# Editing a minibinder against ribonuclease VapC

The target is ribonuclease VapC from an Actinomycetota bacterium.

Target sequence: MFMLDTNVLIALQKGDQEVARKLSTLNQESVGISSIVELEFRAGLIRETADSRSYQIGHAILDSVRVYPFDSSAATSGARLKLLSKNSNKMDTLIAAHAIAMGRVLVTNNTKDFENIPGLKLDNWAE

Starting binder: MSKSSRSEEREREEEDSLDESLQIIKNFLSADGNSPEELEYLRDLLPWIEKAEEERRRERRRRR

A model of the two together, with the target as the first chain:
């Protein structure tokens, strides 16, 4: 059971076959994103050239992935991380808090951004 | 009643967007000019999008 970081969605959008192949083997319930990641990815799509191949693929990805709202359980997890970290308001902290609250592995291309967060399980699908 | 109608319309619009996205990917796959790497990528991406469409249809039926 996985939650994807924004950089994994971007890699998929850019044609990363390792991510695409991994997703093709998983059930839809096994993979999702926080609505925080949705926010960041949509911000990137707004800056793309409209109707470009990259834009259209990015929208197809976003339409297909399960999006989990950042709810009270995620907020409780985030409050606990705030006690342990001075940067509790950063997007990465919220994404991590959500993955912890759902008991899911956070998949990211940059595990260094998250390696010091207690209770967070990490994976990296990049080759 | 009005609330229920809007919820059903919203879900239908989401299904329509996903259906359109699926057709766009199918069109890319069938177009000329793809490299072998692009074809392999699209062949892996397409089933994932298809599964998403099927799941959305199932969820819509369960909520009705």
């Amino acid at each position: 059971m996985f939650m994807l970081d924004t950089n994994v969605l971007i890699a998929l959008q850019k044609g990363d076959q390792e991510v695409a192949r991994k997703l093709s083997t998983l059930n839809q319930e096994s993979v999702g994103i926080s609505s925080i990641v949705e926010l960041e990815f949509r911000a990137g799509l707004i800056r793309e050239t409209a109707d470009s191949r990259s834009y259209q693929i990015g929208h197809a990805i976003l339409d297909s992935v399960r999006v989990y709202p950042f709810d009270s359980s995620a907020a409780t997890s985030g409050a606990r991380l705030k006690l342990l970290s001075k940067n509790s308001n950063k997007m990465d902290t919220l994404i991590a808090a959500h993955a912890i609250a759902m008991g899911r592995v956070l998949v990211t291309n940059n595990t260094k951004d998250f390696e010091n967060i207690p209770g967070l399980k990490l994976d990296n699908w990049a080759e | 009643m009005s609330k229920s109608s809007r919820s059903e319309e919203r879900e239908r619009e989401e299904e329509d967007s996903l259906d359109e996205s699926l057709q766009i990917i199918k069109n890319f796959l069938s177009a000329d000019g793809n490299s072998p790497e692009e074809l392999e990528y699209l062949r892996d991406l397409l089933p994932w999008i298809e599964k998403a469409e099927e799941e959305r249809r199932r969820e819509r039926r369960r909520r009705r």

All structures and effects on binding are computed rather than measured, and reflect how a structure prediction model scores the interface.

## A52M

A52M is expected to reduce affinity sharply. Ala52, in the binder's second helix, rests against target Gln28 and Ser64. Methionine also reaches target Val65, but binder Glu55 loses its salt bridge to target Arg66. The space probably suits only a small side chain, so the starting binder remains the working design.

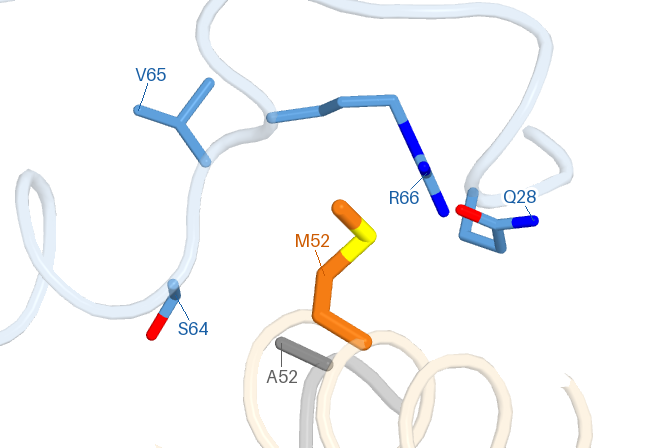
A52M near target Gln28, Ser64, Val65 and Arg66, with the old side chain gray, the new one orange and target residues blue. The close-ups each come from a single predicted structure, whose polar contacts are dashed; the text counts only contacts that most of the models share.

## L42F

With L42F, the score is essentially unchanged. Leu42, in the second helix, only grazes target Arg53. Phenylalanine lies against both Arg53 and target Ile57, and binder Glu38 gains a salt bridge to Arg53. The added contact brings no predicted benefit, and the edit is dropped.

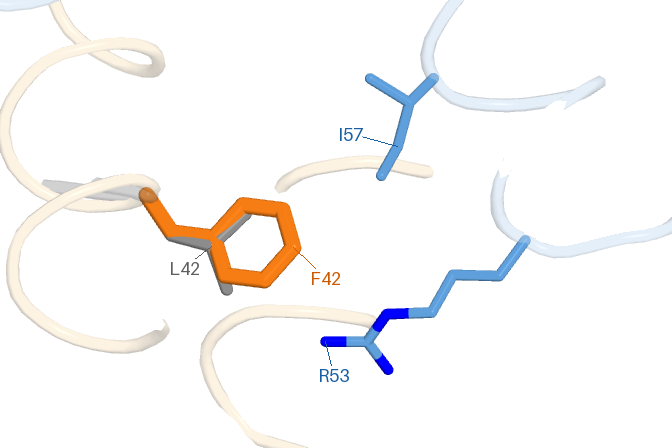
L42F beside target Arg53 and Ile57.

## L18Y, D44H and K51L

This variant is far inferior by the score and is discarded. In the first helix, Tyr18 keeps leucine's contact with target Asp63 but loses Ser64. In the second, His44 adds a hydrogen bond to target Ser24 but removes a negative charge beside Arg21. Leu51 meets target Gln28 and cannot replace lysine's hydrogen bond to the Ser24 backbone. Any of these losses could matter.

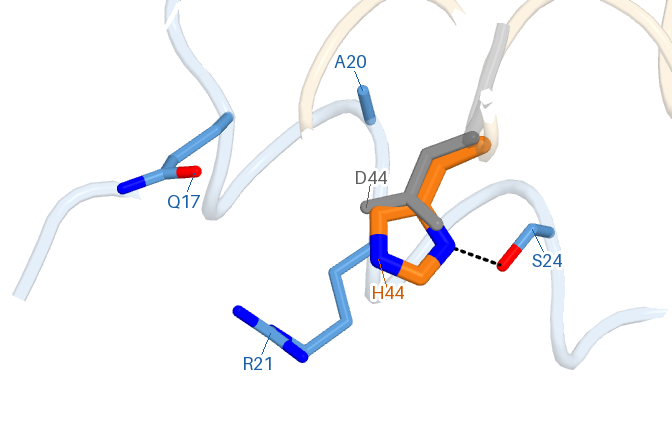
D44H among target Gln17, Ala20, Arg21 and Ser24.

## W48T and K51S

A large drop in affinity is predicted for W48T with K51S, and the pair is rejected. The variant cannot be placed reliably on the target. In the working design, Trp48 covers a mostly hydrophobic patch of target Leu12, Leu23, Ile61, Ser64 and Val65. Threonine is probably too small to fill it, though shortening Lys51 may also contribute.

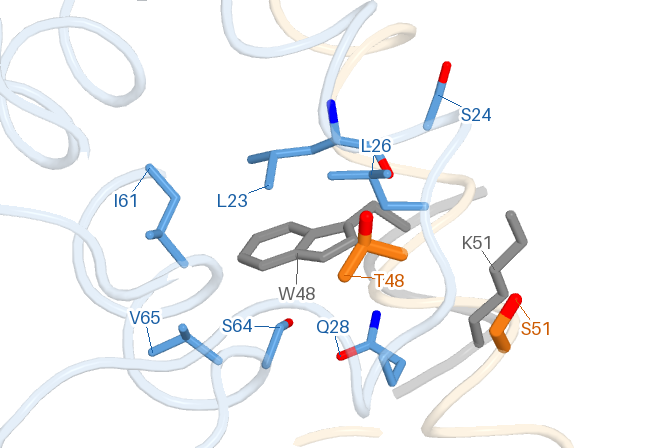
W48T and K51S, overlaid on the earlier pose, near target Leu23, Ser24, Leu26, Gln28, Ile61, Ser64 and Val65.

## I24L

I24L is neither superior nor inferior by the score, so isoleucine stays. Both side chains lean from the first helix onto target Gln56, suggesting that branching matters little here. Binder Trp48 meanwhile trades target Ile61 and Ser64 for Leu26, Gln28 and Val31.

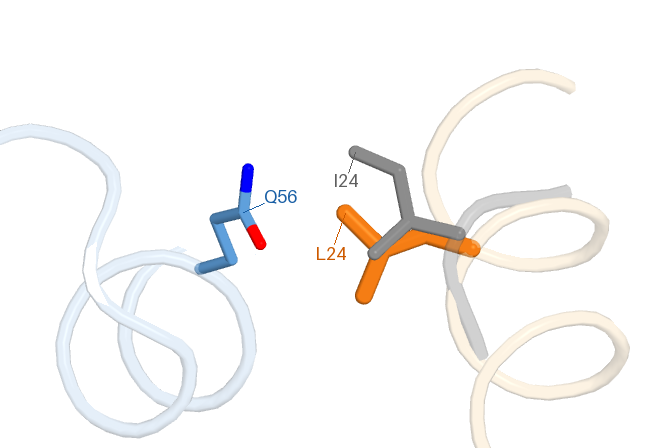
I24L next to target Gln56.

## N34D, L45T and A52L

Together these edits are expected to reduce affinity greatly, and none is kept. No dependable bound arrangement emerges. Previously, the binder's loop residue Asn34 donates or accepts a hydrogen bond with target Arg53, and Leu45 touches target Leu12. Threonine offers less hydrophobic surface, while Leu52 may crowd its site as methionine seems to. Their effects cannot be separated.

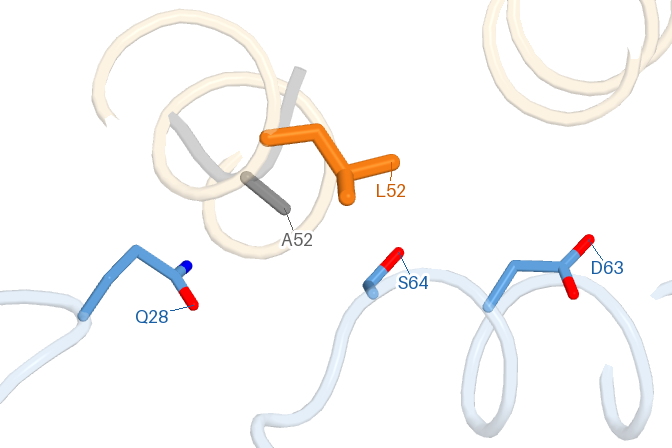
A52L, overlaid on the earlier pose, with target Gln28, Asp63 and Ser64.

## E40Q and L45I

By the score, E40Q with L45I is inferior, leaving the working design as it is. Binder position 40 skims target Gln17 either way. Leu45 sits against target Leu12, whereas isoleucine only brushes Leu12 and Ala20. Branching closer to the backbone may loosen this hydrophobic fit, although the edit is not tested alone.

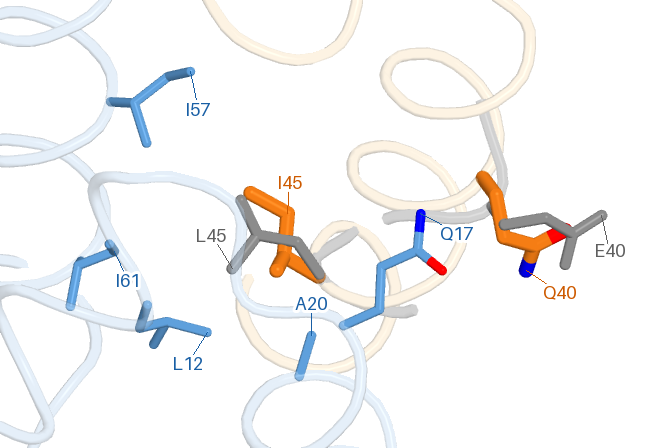
L45I and E40Q near target Leu12, Gln17, Ala20, Ile57 and Ile61.

## P47T

P47T is expected to enhance affinity. Pro47, within the second helix, has no lasting contact with the target. Threonine settles against target Ser24, as does binder Asp44, while Asn34 loses its hydrogen bond to target Arg53. Threonine also restores the backbone NH that proline lacks, which may steady the helix. This variant becomes the working design.

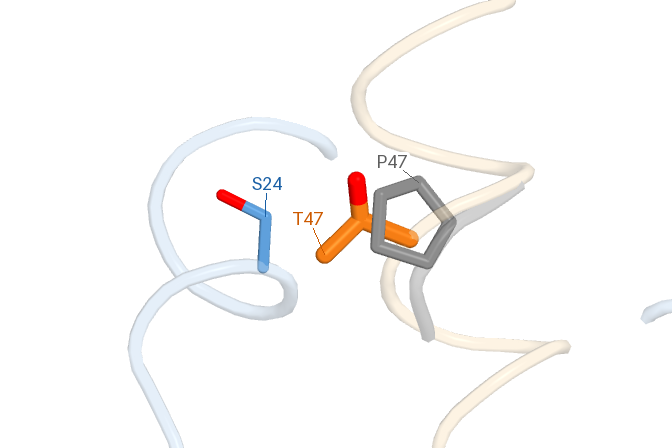
P47T beside target Ser24.

## S21D and F28Y

The pair S21D and F28Y is superior by the score, and both first-helix edits are carried forward. Phe28 lies against target Arg53, Gln56 and Ile57; tyrosine keeps Arg53 and forms a hydrogen bond to Gln56. Asp21 stays on target Ala60 but replaces serine's hydrogen bond to Asp63 with a close approach of like charges. Tyrosine looks the more helpful edit chemically, but neither is isolated.

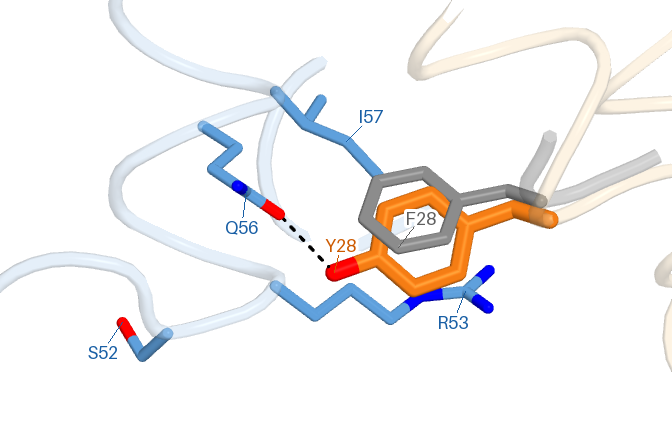
F28Y with target Ser52, Arg53, Gln56 and Ile57.

## Y28F, E40A and D44A

Predicted affinity holds about level with these edits, which are not adopted. Phe28 gives up the hydrogen bond to target Gln56 and regains Ile57. Ala40 still meets target Gln17. Ala44 keeps target Ala20 but loses aspartate's hydrogen bond to Gln17 and its contacts with Arg21 and Ser24. Unless effects cancel, neither hydrogen bond is essential, which weakens the case for crediting tyrosine earlier.

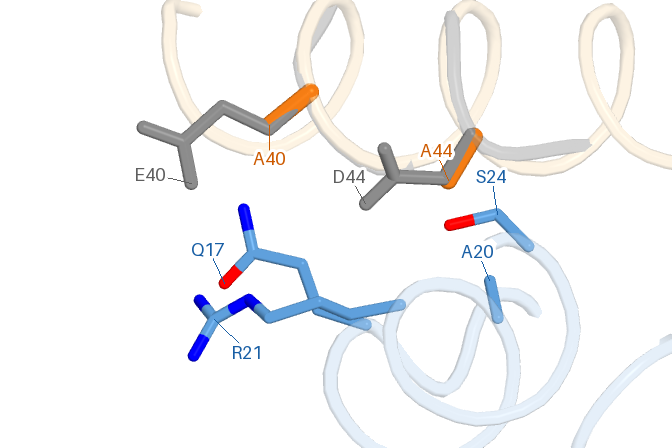
D44A and E40A near target Gln17, Ala20, Arg21 and Ser24.

## E40P and K51R

Affinity is expected to fall with E40P and K51R, so both are set aside. Pro40 still touches target Gln17 but may strain the helix. Lys51 forms hydrogen bonds to the backbone of target Ser24 and Leu26; arginine keeps only the Ser24 bond and leans on Gln28. Binder Trp48 also shifts, losing its hydrogen bond to target Ser64. Lysine's compact tip may fit this backbone better.

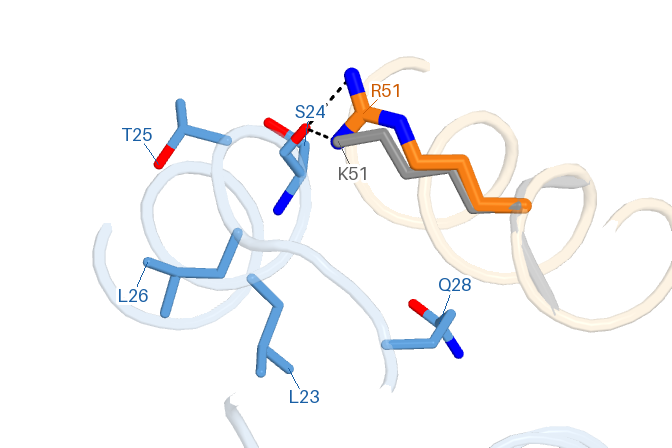
K51R alongside target Leu23, Ser24, Thr25, Leu26 and Gln28.

## Y28H, E40Q and I49A

The score ranks this variant as much inferior, and it goes no further. His28 preserves tyrosine's contacts with target Arg53 and Gln56, while Gln40 drifts off target Gln17. Ile49 lightly touches target Ala60 and Ser64, and alanine retains only Ser64. Binder Asp44 also loses its hydrogen bond to Gln17. These modest changes do not readily explain so large a drop.

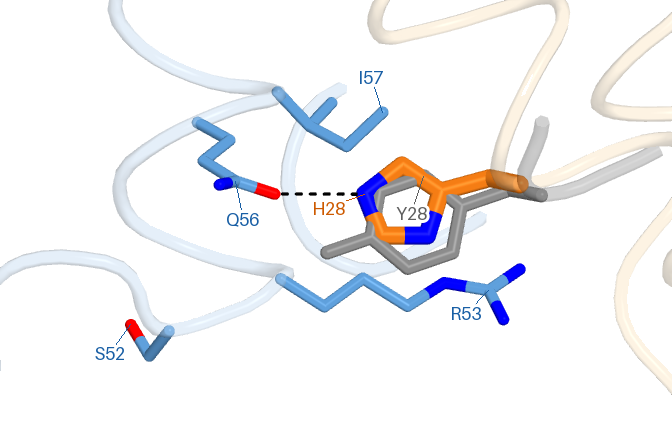
Y28H with target Ser52, Arg53, Gln56 and Ile57.

## I24Q, Y28F and Y41R

This combination is predicted to reduce affinity severely and is discarded. Its position on the target is uncertain. In the working design, Tyr41 lies across target Leu12, Gly15 and Ala20 and forms a hydrogen bond to the Leu12 backbone. Flexible, charged arginine probably suits that surface poorly. Phe28 has been tolerated before, but polar Gln24 could share the blame.

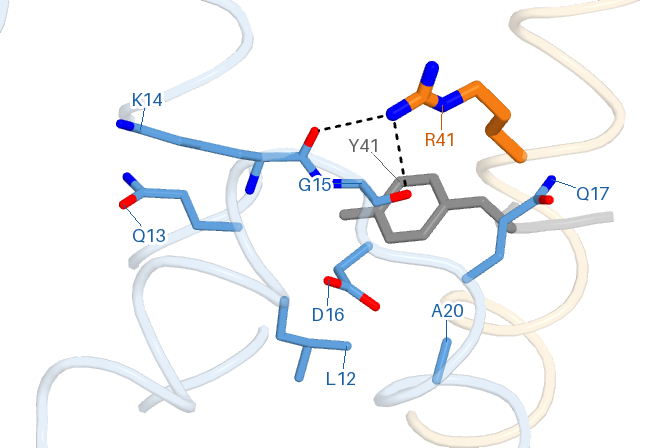
Y41R near target Leu12, Gln13, Lys14, Gly15, Asp16, Gln17 and Ala20.

## E37M, E40R and E55N

These second-helix edits leave the score much the same and are not retained. Met37 makes fuller contact with target Gln17 than glutamate does, and Arg40 stays on Gln17 despite the reversed charge. Asn55 still touches target Gln28, shedding both the salt bridge to Arg66 and a likely repulsion from Glu29. Those effects may offset each other.

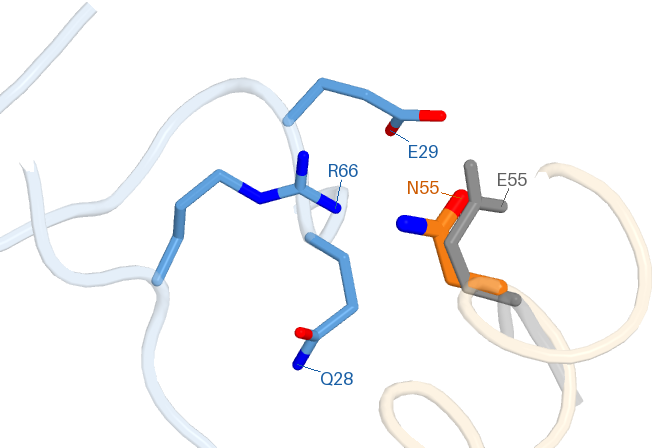
E55N among target Gln28, Glu29 and Arg66.

## I24V

No appreciable change in affinity is expected from I24V, and Ile24 remains. Valine still reaches target Gln56, and binder Glu40 picks up a salt bridge to target Arg21. As with leucine, the exact aliphatic shape seems unimportant.

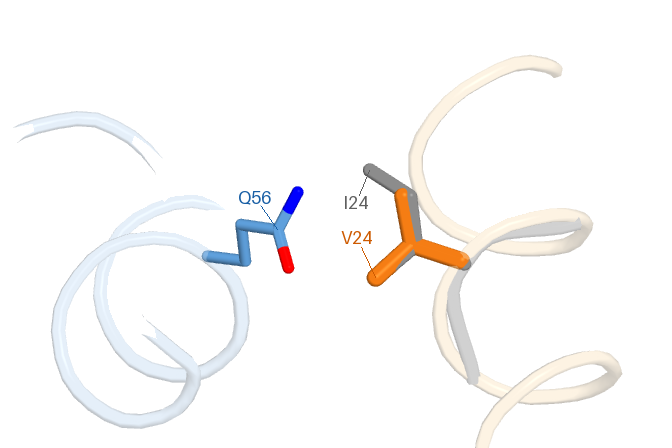
I24V next to target Gln56.

## S17K, L22I and E55A

This variant is superior by the score and becomes the working design. In the first helix, position 17 only grazes target Asp63 as serine or lysine, and position 22 makes no stable contact before or after. Ala55 stays against target Gln28, losing glutamate's salt bridge to Arg66 and its proximity to Glu29. Asparagine removed the same charge without a net gain, so alanine's preference for helices or the other edits may matter; the contacts do not settle it.

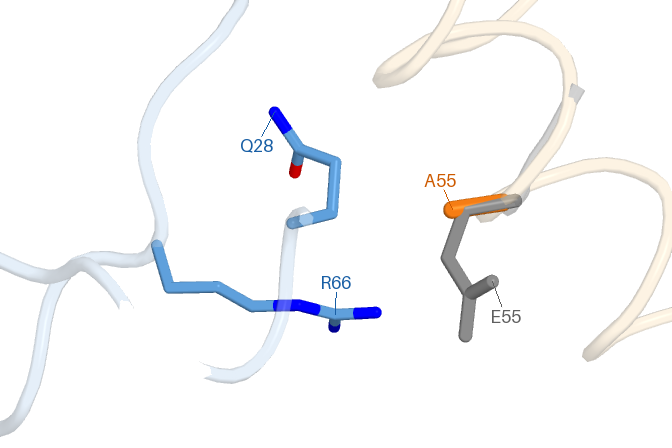
E55A between target Gln28 and Arg66.

## The resulting design

The best design carries S17K, S21D, L22I, F28Y, P47T and E55A. It is far superior to the starting binder by the score, and its interface is predicted with confidence.

Final binder: MSKSSRSEEREREEEDKLDEDIQIIKNYLSADGNSPEELEYLRDLLTWIEKAEEARRRERRRRR

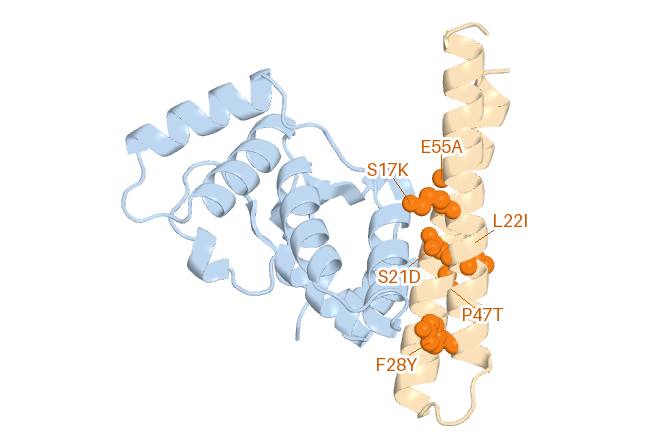
The final complex, with the target pale blue, the binder pale orange and side chains that differ from the start as orange spheres.

## What this target wants from a binder

The predictions favor a second helix that presents large aromatics to the target's hydrophobic patches: Tyr41 over target Leu12, Gly15 and Ala20, and Trp48 against Leu23, Gln28 and Val31. Leu45 adds contact with target Leu12, and Lys51 bonds to the backbone of Ser24 and Leu26. Every variant replacing one of these binder residues is inferior by the score, though always with other edits present.

Single edits give firmer guidance. The predictions favor threonine over proline at binder position 47, and alanine over bulky methionine at 52. In the first helix, position 24 accepts isoleucine, leucine or valine, while combined edits suggest that tyrosine or phenylalanine suits position 28 beside target Arg53. Binder Glu59 pairs with target Arg66, and position 55 need not be acidic.

The changes to avoid appear to be crowding position 52, shrinking Trp48, replacing Tyr41 with a charged residue and placing proline within the second helix. Extra contacts alone do not ensure higher predicted affinity.